Designing an antibody Fv against glutathione-dependent peroxiredoxin

The surface of glutathione-dependent peroxiredoxin covered by this antibody was a patchwork of loops, strands and short stretches of helix. It offered several aspartates, an arginine, and small residues with exposed backbone.

Target sequence: MTIAKGDKIPDITLKTNGPDGPEDLATGDFFAGRRVVLFAVPGAFTPGCSNTHMPGFVVNADKIAAQGVDAIACLSVNDAFVMGAWQKDQNAQAITMLADGNAELTRALGMELDASGGGMGLRCKRFALIADDGVVEYLGIDAKGVEASSAETVLAHL

Starting Fv: VH: QVQLVQSGAEVKKPGASVKVSCKASGYTFTDHRIHWVRQAPGQGLEWVGWIRIDKGKAFYAQKFRGRVTMTRDTSISTAYMELSRLRSDDTAVYYCARLNNLTLANYFDYWGRGTLVTVSS VL: QAVLTQPPSVSGAPGQRVTISCTGSSSNIGAGDYVHWYQQLPGTAPKLLIYGNNKRASGVPDRFSGSKSGTSASLAITGLQAEDEADYYCQSSDNSHNTTVFGGGTQLTVL

Predicted structure:
Amino acid sequence: MTIAKGDKIPDITLKTNGPDGPEDLATGDFFAGRRVVLFAVPGAFTPGCSNTHMPGFVVNADKIAAQGVDAIACLSVNDAFVMGAWQKDQNAQAITMLADGNAELTRALGMELDASGGGMGLRCKRFALIADDGVVEYLGIDAKGVEASSAETVLAHL
Amino acid sequence: QVQLVQSGAEVKKPGASVKVSCKASGYTFTDHRIHWVRQAPGQGLEWVGWIRIDKGKAFYAQKFRGRVTMTRDTSISTAYMELSRLRSDDTAVYYCARLNNLTLANYFDYWGRGTLVTVSS
Amino acid sequence: QAVLTQPPSVSGAPGQRVTISCTGSSSNIGAGDYVHWYQQLPGTAPKLLIYGNNKRASGVPDRFSGSKSGTSASLAITGLQAEDEADYYCQSSDNSHNTTVFGGGTQLTVL
Repeated sequence: MTIAKGDKIPDITLKTNGPDGPEDLATGDFFAGRRVVLFAVPGAFTPGCSNTHMPGFVVNADKIAAQGVDAIACLSVNDAFVMGAWQKDQNAQAITMLADGNAELTRALGMELDASGGGMGLRCKRFALIADDGVVEYLGIDAKGVEASSAETVLAHL
Repeated sequence: QVQLVQSGAEVKKPGASVKVSCKASGYTFTDHRIHWVRQAPGQGLEWVGWIRIDKGKAFYAQKFRGRVTMTRDTSISTAYMELSRLRSDDTAVYYCARLNNLTLANYFDYWGRGTLVTVSS
Repeated sequence: QAVLTQPPSVSGAPGQRVTISCTGSSSNIGAGDYVHWYQQLPGTAPKLLIYGNNKRASGVPDRFSGSKSGTSASLAITGLQAEDEADYYCQSSDNSHNTTVFGGGTQLTVL
């Protein structure tokens, strides 16, 4: 079942980039008591993600924080080494990278994308959500382009 | 002008509990989290946890989980920290501090003056 | 619980420059982590001095400055004055783990 407004983000331990390599990140702790904007991309370094989706959140990070958001995170089916390199490439230090290399959170959210036609295997759909203490308040899914999942659309729902 | 006014010093025996208060003024109390930070005599600062005032949800440092409870009363703009099963090494000044809500750079812009809790056998 | 590493003490004469280092002891000062600095005068609560690595809090003189490089941060005080004698603490916010950690503190003595 695909996650929906009113549902709680599952507690999954996945990876994030740290200064000395990959670290564990428990989503239960990450979302606890915080208002979080989570956006997800089909893959780090891919054109739509690198040219449009991530830059939109980087540029708007301070505006989003001013609306009472405590953290902004990006989910992708990539390992923490790739996500860390991408964070640096994008100057996205304000964005927490959720490296879902085994697609565990992606599957738990019901957000699987079959990207095998592009040689990318199983990936995550493009979406954004707003969660408060892990409870989803907004969810926007994009089959094409960056519209419902854009930073501007997220700002409109904050 | 933002102020955080804390309750007075407390002396407790091992095994007891203590509840410290932090009364906020000069801002909208529900717009900011309150963090609790302690400082043992001659020691540095140690983070205890935070409470989100608007919903009353708290998050605690691992070391204190199971012994600390953070609450608030929005009608009197007051946050509380209760620490149970006190030990002599819980002797410290306990500070409340207000978390900045303007950026993701999570820093403490205003601090209470502290409450000394002494745990002596 | 993790503690950021600071020298226990530093000293300087009036008018000199001193620096205080803050080094991550638990990987808490990495990419995306901000470092903040607090001044604690004897018998008082900490007071915000520098936030977001290098921004001065309101009312803080421009002789105080902060920087961050790799897993280390530094507080610099130029034109050292007697009233700068205090304890200084760095702090990191670890957004990935929803936690906060402080340095061990540095006692600054003005000679």

All structures and outcomes described here were computed, and none was measured. Residues are numbered sequentially along each chain, not by an antibody scheme. Each variant was made from, and compared with, the best design so far, called the template.

The first swap was heavy-chain R52L, in CDR-H2. The arginine had formed a salt bridge with target D132 and a hydrogen bond to the backbone of target G33. The predicted effect on affinity was strongly detrimental. The variant could not be placed reliably on the target, probably because leucine can supply neither polar interaction.

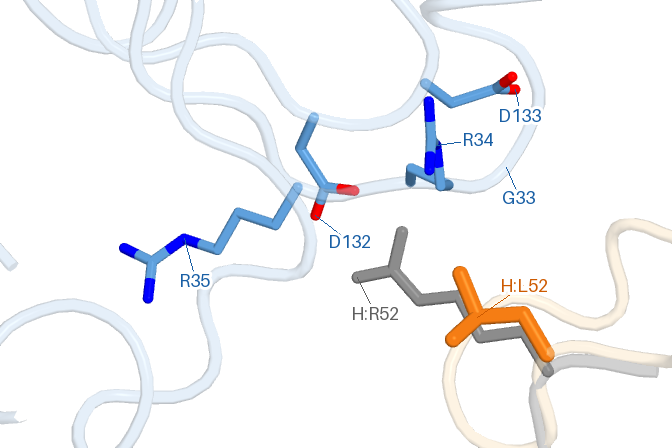
Heavy-chain R52L overlaid on the template pose, with the old side chain gray, the new one orange, and target residues including G33 and D132 blue. Only one of the repeated predictions is pictured each time, with dashes for its possible hydrogen bonds; a bond that most other predictions lack is treated as absent in the text.

Heavy-chain R33D changed a CDR-H1 arginine that lay against target D70, paired with its charge, and hydrogen-bonded to the target G33 backbone. Grafting it onto the template greatly loosened the predicted grip. No dependable pose emerged. An aspartate facing D70 would presumably turn attraction into repulsion.

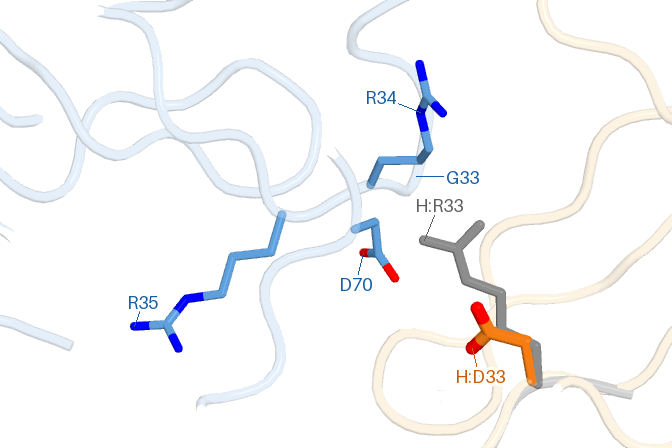
Heavy-chain R33D overlaid near target G33 and D70.

Light-chain S96D replaced a CDR-L3 serine that only grazed target T16, L25, F30 and T96. With this swap, modelled binding weakened sharply, and the pose became uncertain. A larger, charged group may have been hard to fit beside leucine and phenylalanine, so light contact need not mean spare room.

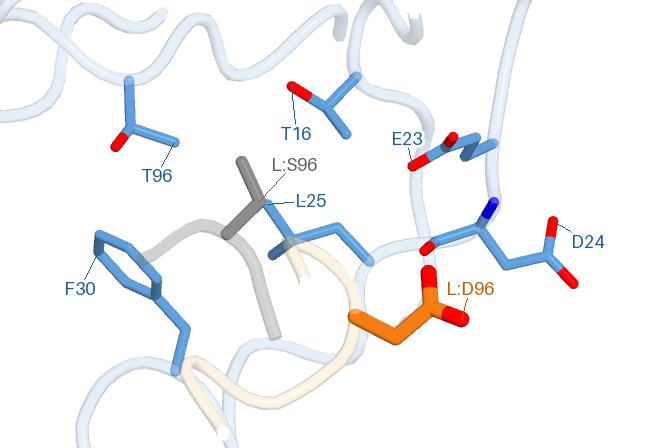
Light-chain S96D overlaid near target T16, L25, F30 and T96.

Heavy-chain W50N removed a CDR-H2 tryptophan that rested on target G33 and R34. The expected effect on affinity was beneficial, and this variant became the template. The asparagine made no lasting target contact, and hydrogen bonds from heavy-chain R52 to target G33 and from light-chain N95 to target R34 were lost. The contacts did not explain the gain.

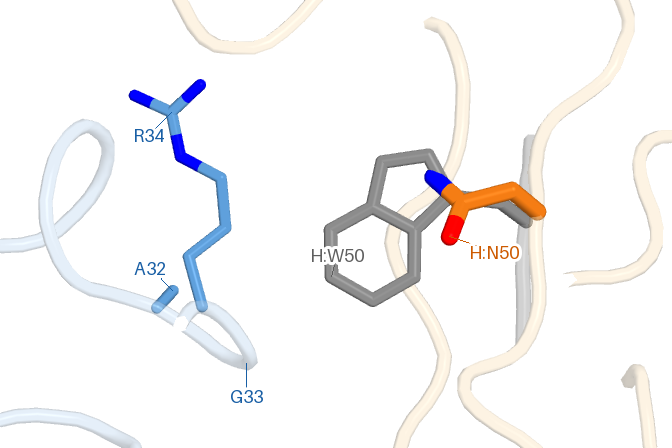
Heavy-chain W50N beside target A32, G33 and R34.

Heavy-chain R33H put histidine in place of the arginine linking target G33 and D70. Grafted onto the template, it loosened the computed grip severely. No convincing pose was found, plausibly because histidine is shorter and mostly uncharged, a poor partner for D70.

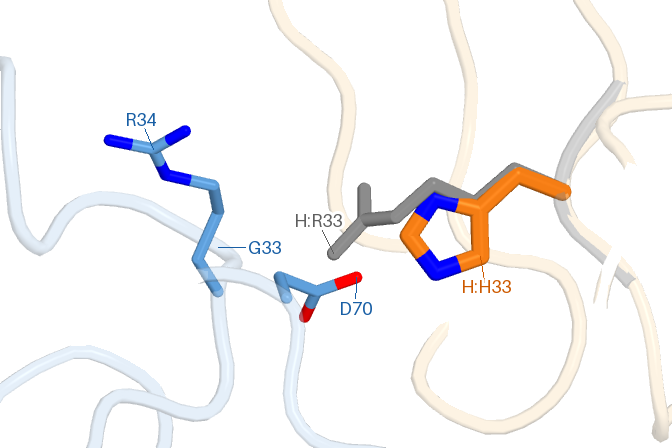
Heavy-chain R33H overlaid near target G33 and D70.

Light-chain A31Y enlarged a CDR-L1 alanine that just brushed target Q93. With this swap, predicted binding improved greatly, and it joined heavy-chain W50N in the template. The tyrosine lay against target Q87, K88 and Q93, with a backbone hydrogen bond to Q93. Light-chain D33 and Y34 also engaged Q93, and heavy-chain R52 regained its bond to target G33, although some contacts with target D29 and D132 lapsed. The ring probably helped by reaching surface that alanine could not.

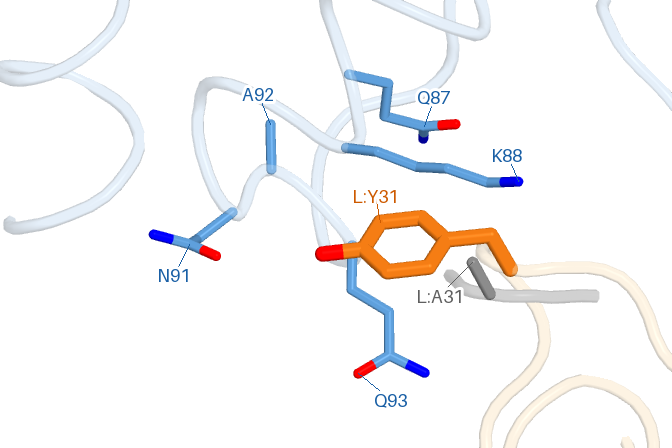
Light-chain A31Y beside target Q87, K88 and Q93.

Heavy-chain L102G removed a CDR-H3 side chain that skimmed target D62 and A65. Essentially no effect on affinity was expected, so the template stayed. The glycine sat lightly by target A65 and A66. New contacts with target D29, including a salt bridge from heavy-chain R65, may have balanced losses at target D62, I72 and Q93.

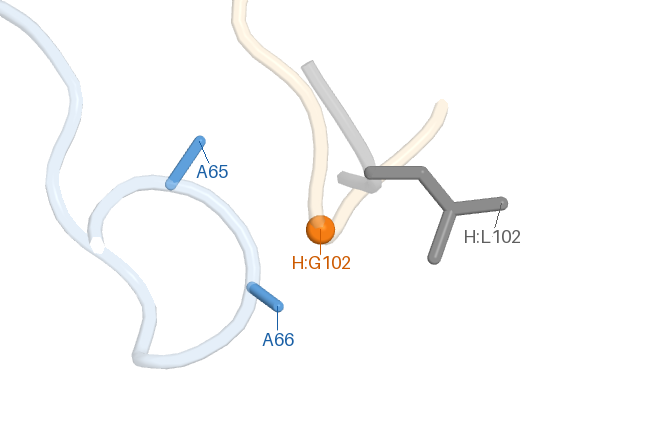
Heavy-chain L102G beside target A65 and A66.

Heavy-chain R33K exchanged the arginine bonded to target G33 and D70 for lysine. Grafting it onto the template loosened the modelled grip. Lysine kept both interactions, but heavy-chain R52 and K57 lost contact with target G33 while other contacts formed. Positive charge seemed enough to preserve a pose, though arginine's broad, flat tip may have organized this region better.

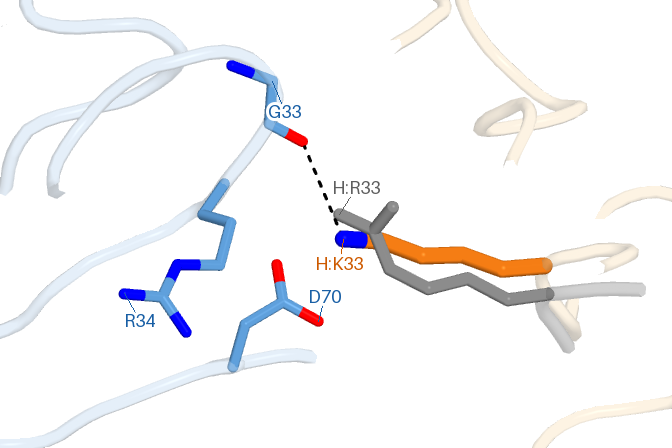
Heavy-chain R33K beside target G33 and D70.

Heavy-chain N50W returned tryptophan to a position where asparagine had no persistent target partner. With it, predicted binding weakened. The ring again covered target G33 and R34, and among other changes light-chain N53 lost a hydrogen bond to target Q93. This agreed with the earlier swap here, suggesting that the ring carried a cost its contacts did not reveal.

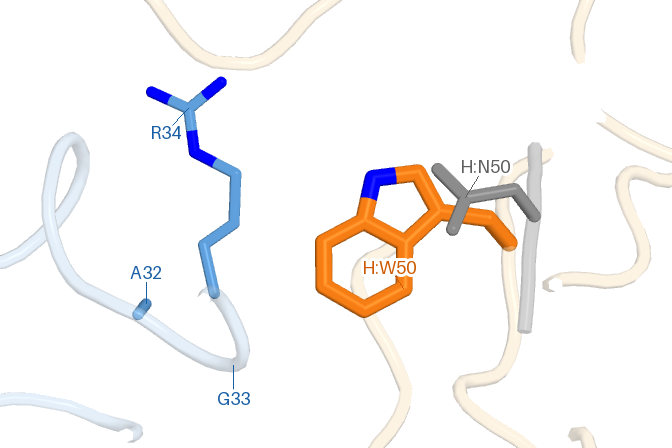
Heavy-chain N50W beside target A32, G33 and R34.

Heavy-chain R52D reversed the charge of the arginine that held target D132 and the G33 backbone. The computed effect on affinity was severely detrimental, and no reliable pose remained. Repulsion from D132 may have contributed, but leucine had also fared badly, so losing the arginine was probably damaging in itself.

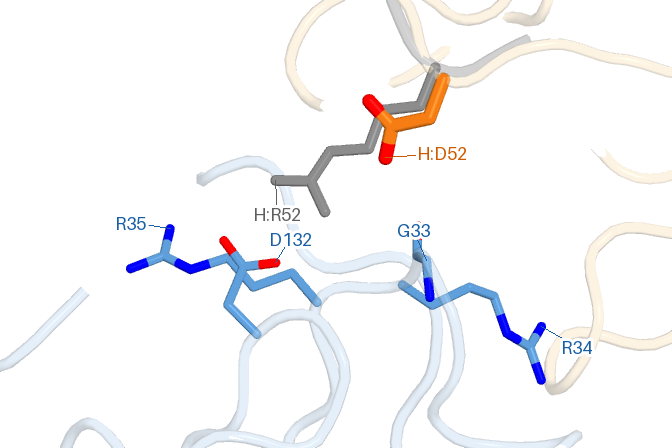
Heavy-chain R52D overlaid near target G33 and D132.

Heavy-chain N50W + L102G changed both the asparagine, which lacked stable target contact, and the leucine at the fringe of target D62 and A65. With the pair, predicted binding held roughly steady, and the template was kept. The pose shifted, with tryptophan against target G33 and glycine just reaching target A65 and A66. Since N50W alone had been unfavorable, the glycine may have let the antibody settle in a way that accommodated the ring.

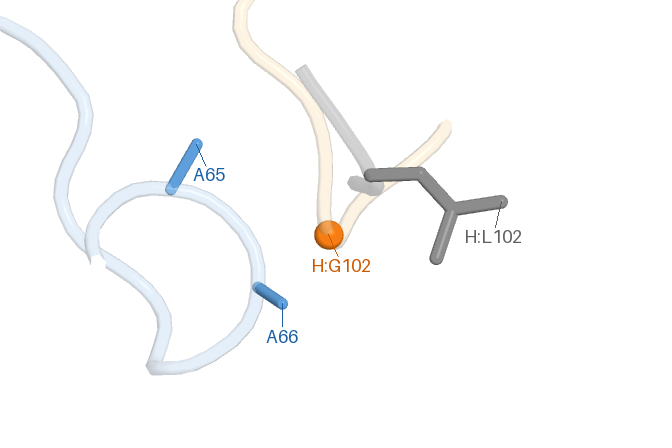
Heavy-chain L102G, from the paired swap, beside target A65 and A66.

Heavy-chain L104Y altered a CDR-H3 leucine nestled against target A65, D70, I72 and A94. Grafting it onto the template drastically loosened the expected grip. The variant had no trustworthy pose. A long, rigid ring with a hydroxyl probably did not fit the largely nonpolar spot that leucine had occupied.

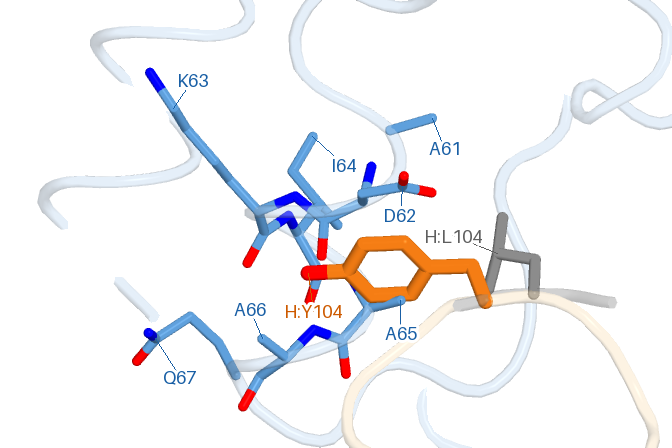
Heavy-chain L104Y overlaid near target residues A61 through Q67.

Light-chain Y34L replaced a CDR-L1 tyrosine that leaned on target Q93 and A94. With this swap, computed binding weakened greatly. Leucine found no steady partner, and light-chain Y31 lost its packing against target Q87 and K88 and its backbone bond to Q93. The Y34 ring therefore seemed both to touch the target and to hold its loop in position.

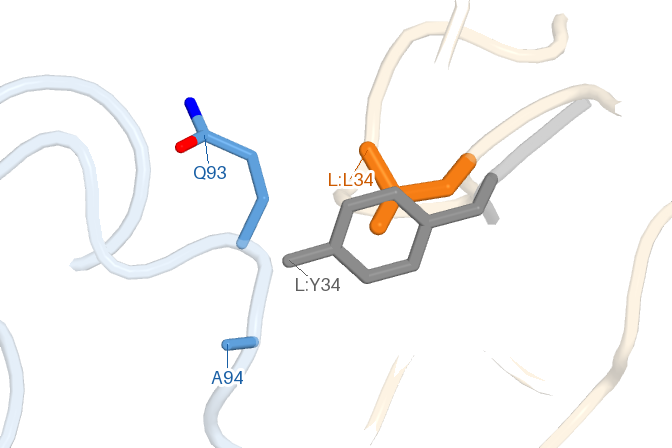
Light-chain Y34L beside target Q93 and A94.

Light-chain Y31W changed the tyrosine lying across target Q87, K88 and Q93. The predicted effect on affinity was detrimental. Tryptophan retained those contacts and added target N91, but light-chain Y34 came away from target A94. The larger ring may have gained surface at its neighbor's expense.

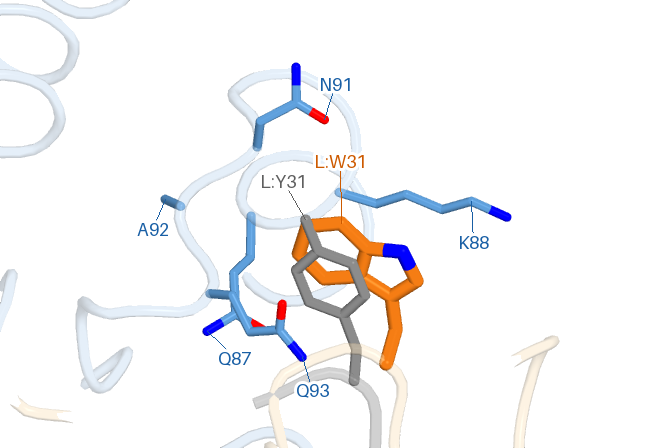
Light-chain Y31W beside target Q87, K88, N91 and Q93.

Heavy-chain L102G + light-chain N95Q changed the leucine that skimmed target D62 and A65, along with a CDR-L3 asparagine that had a backbone hydrogen bond to target R34. Grafting both onto the template improved its predicted grip, and both were kept. Glutamine preserved the backbone bond and added a further hydrogen bond to R34, while glycine lay lightly by target A65 and A66. Heavy-chain K55 regained target D132, and heavy-chain F59 and R65 engaged target D29, as contacts with target D62, I72 and Q93 fell away. Because L102G alone had been about neutral, glutamine's longer reach plausibly made the difference, although it was never tried without the glycine.

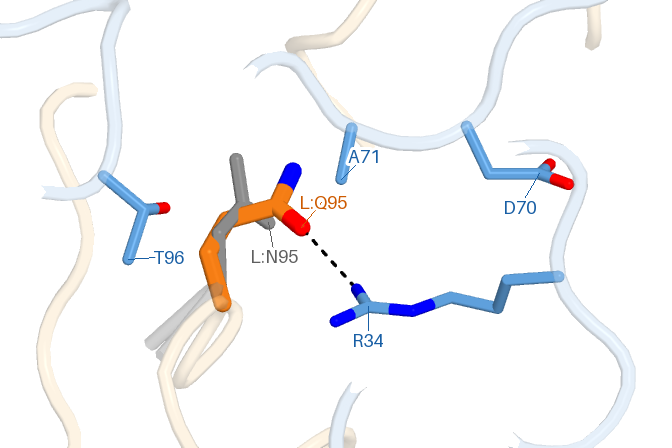
Light-chain N95Q beside target R34, D70, A71 and T96.

That variant was the best overall, carrying heavy-chain W50N + L102G and light-chain A31Y + N95Q. Its interface was modelled with confidence, and it was predicted to bind far better than the starting antibody.

Final Fv: VH: QVQLVQSGAEVKKPGASVKVSCKASGYTFTDHRIHWVRQAPGQGLEWVGNIRIDKGKAFYAQKFRGRVTMTRDTSISTAYMELSRLRSDDTAVYYCARLNNGTLANYFDYWGRGTLVTVSS VL: QAVLTQPPSVSGAPGQRVTISCTGSSSNIGYGDYVHWYQQLPGTAPKLLIYGNNKRASGVPDRFSGSKSGTSASLAITGLQAEDEADYYCQSSDQSHNTTVFGGGTQLTVL

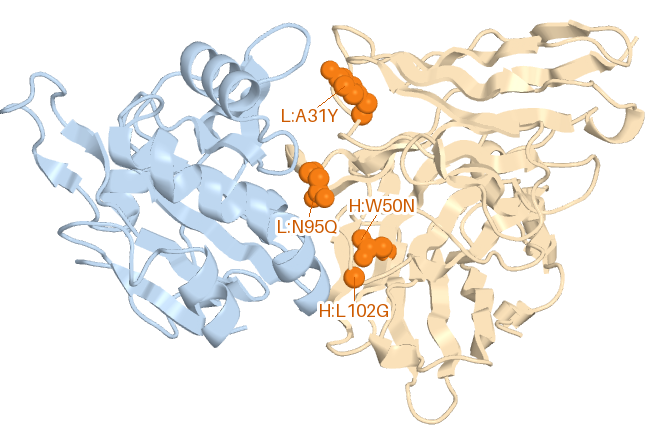
The whole final complex, with the target pale blue, the binder pale orange, and side chains that differ from the start as orange spheres.

Taken together, the predictions favored a heavy chain that met the target's aspartates with positive charge. Arginine was preferred at heavy-chain 33, facing target D70 and the G33 backbone, and at heavy-chain 52, facing target D132. Heavy-chain K55, K57 and R65 added salt bridges to target D132, D133 and D29, respectively, but were never varied. Leucine suited the nonpolar spot at heavy-chain 104, whereas heavy-chain 102 could do without a side chain.

On the light chain, the predictions favored tyrosine at 31 and 34, serine at 96, and glutamine at 95 alongside heavy-chain G102. The role of light-chain Y31 was less certain than the preference for it, since in the final model it rested on target P19 instead of its earlier partners. The swaps to avoid were those that removed either key arginine, put an acid at light-chain 96, or took the ring from light-chain 34. Extra bulk was also disfavored: tyrosine at heavy-chain 104, tryptophan at light-chain 31, and tryptophan at heavy-chain 50 while heavy-chain L102 remained.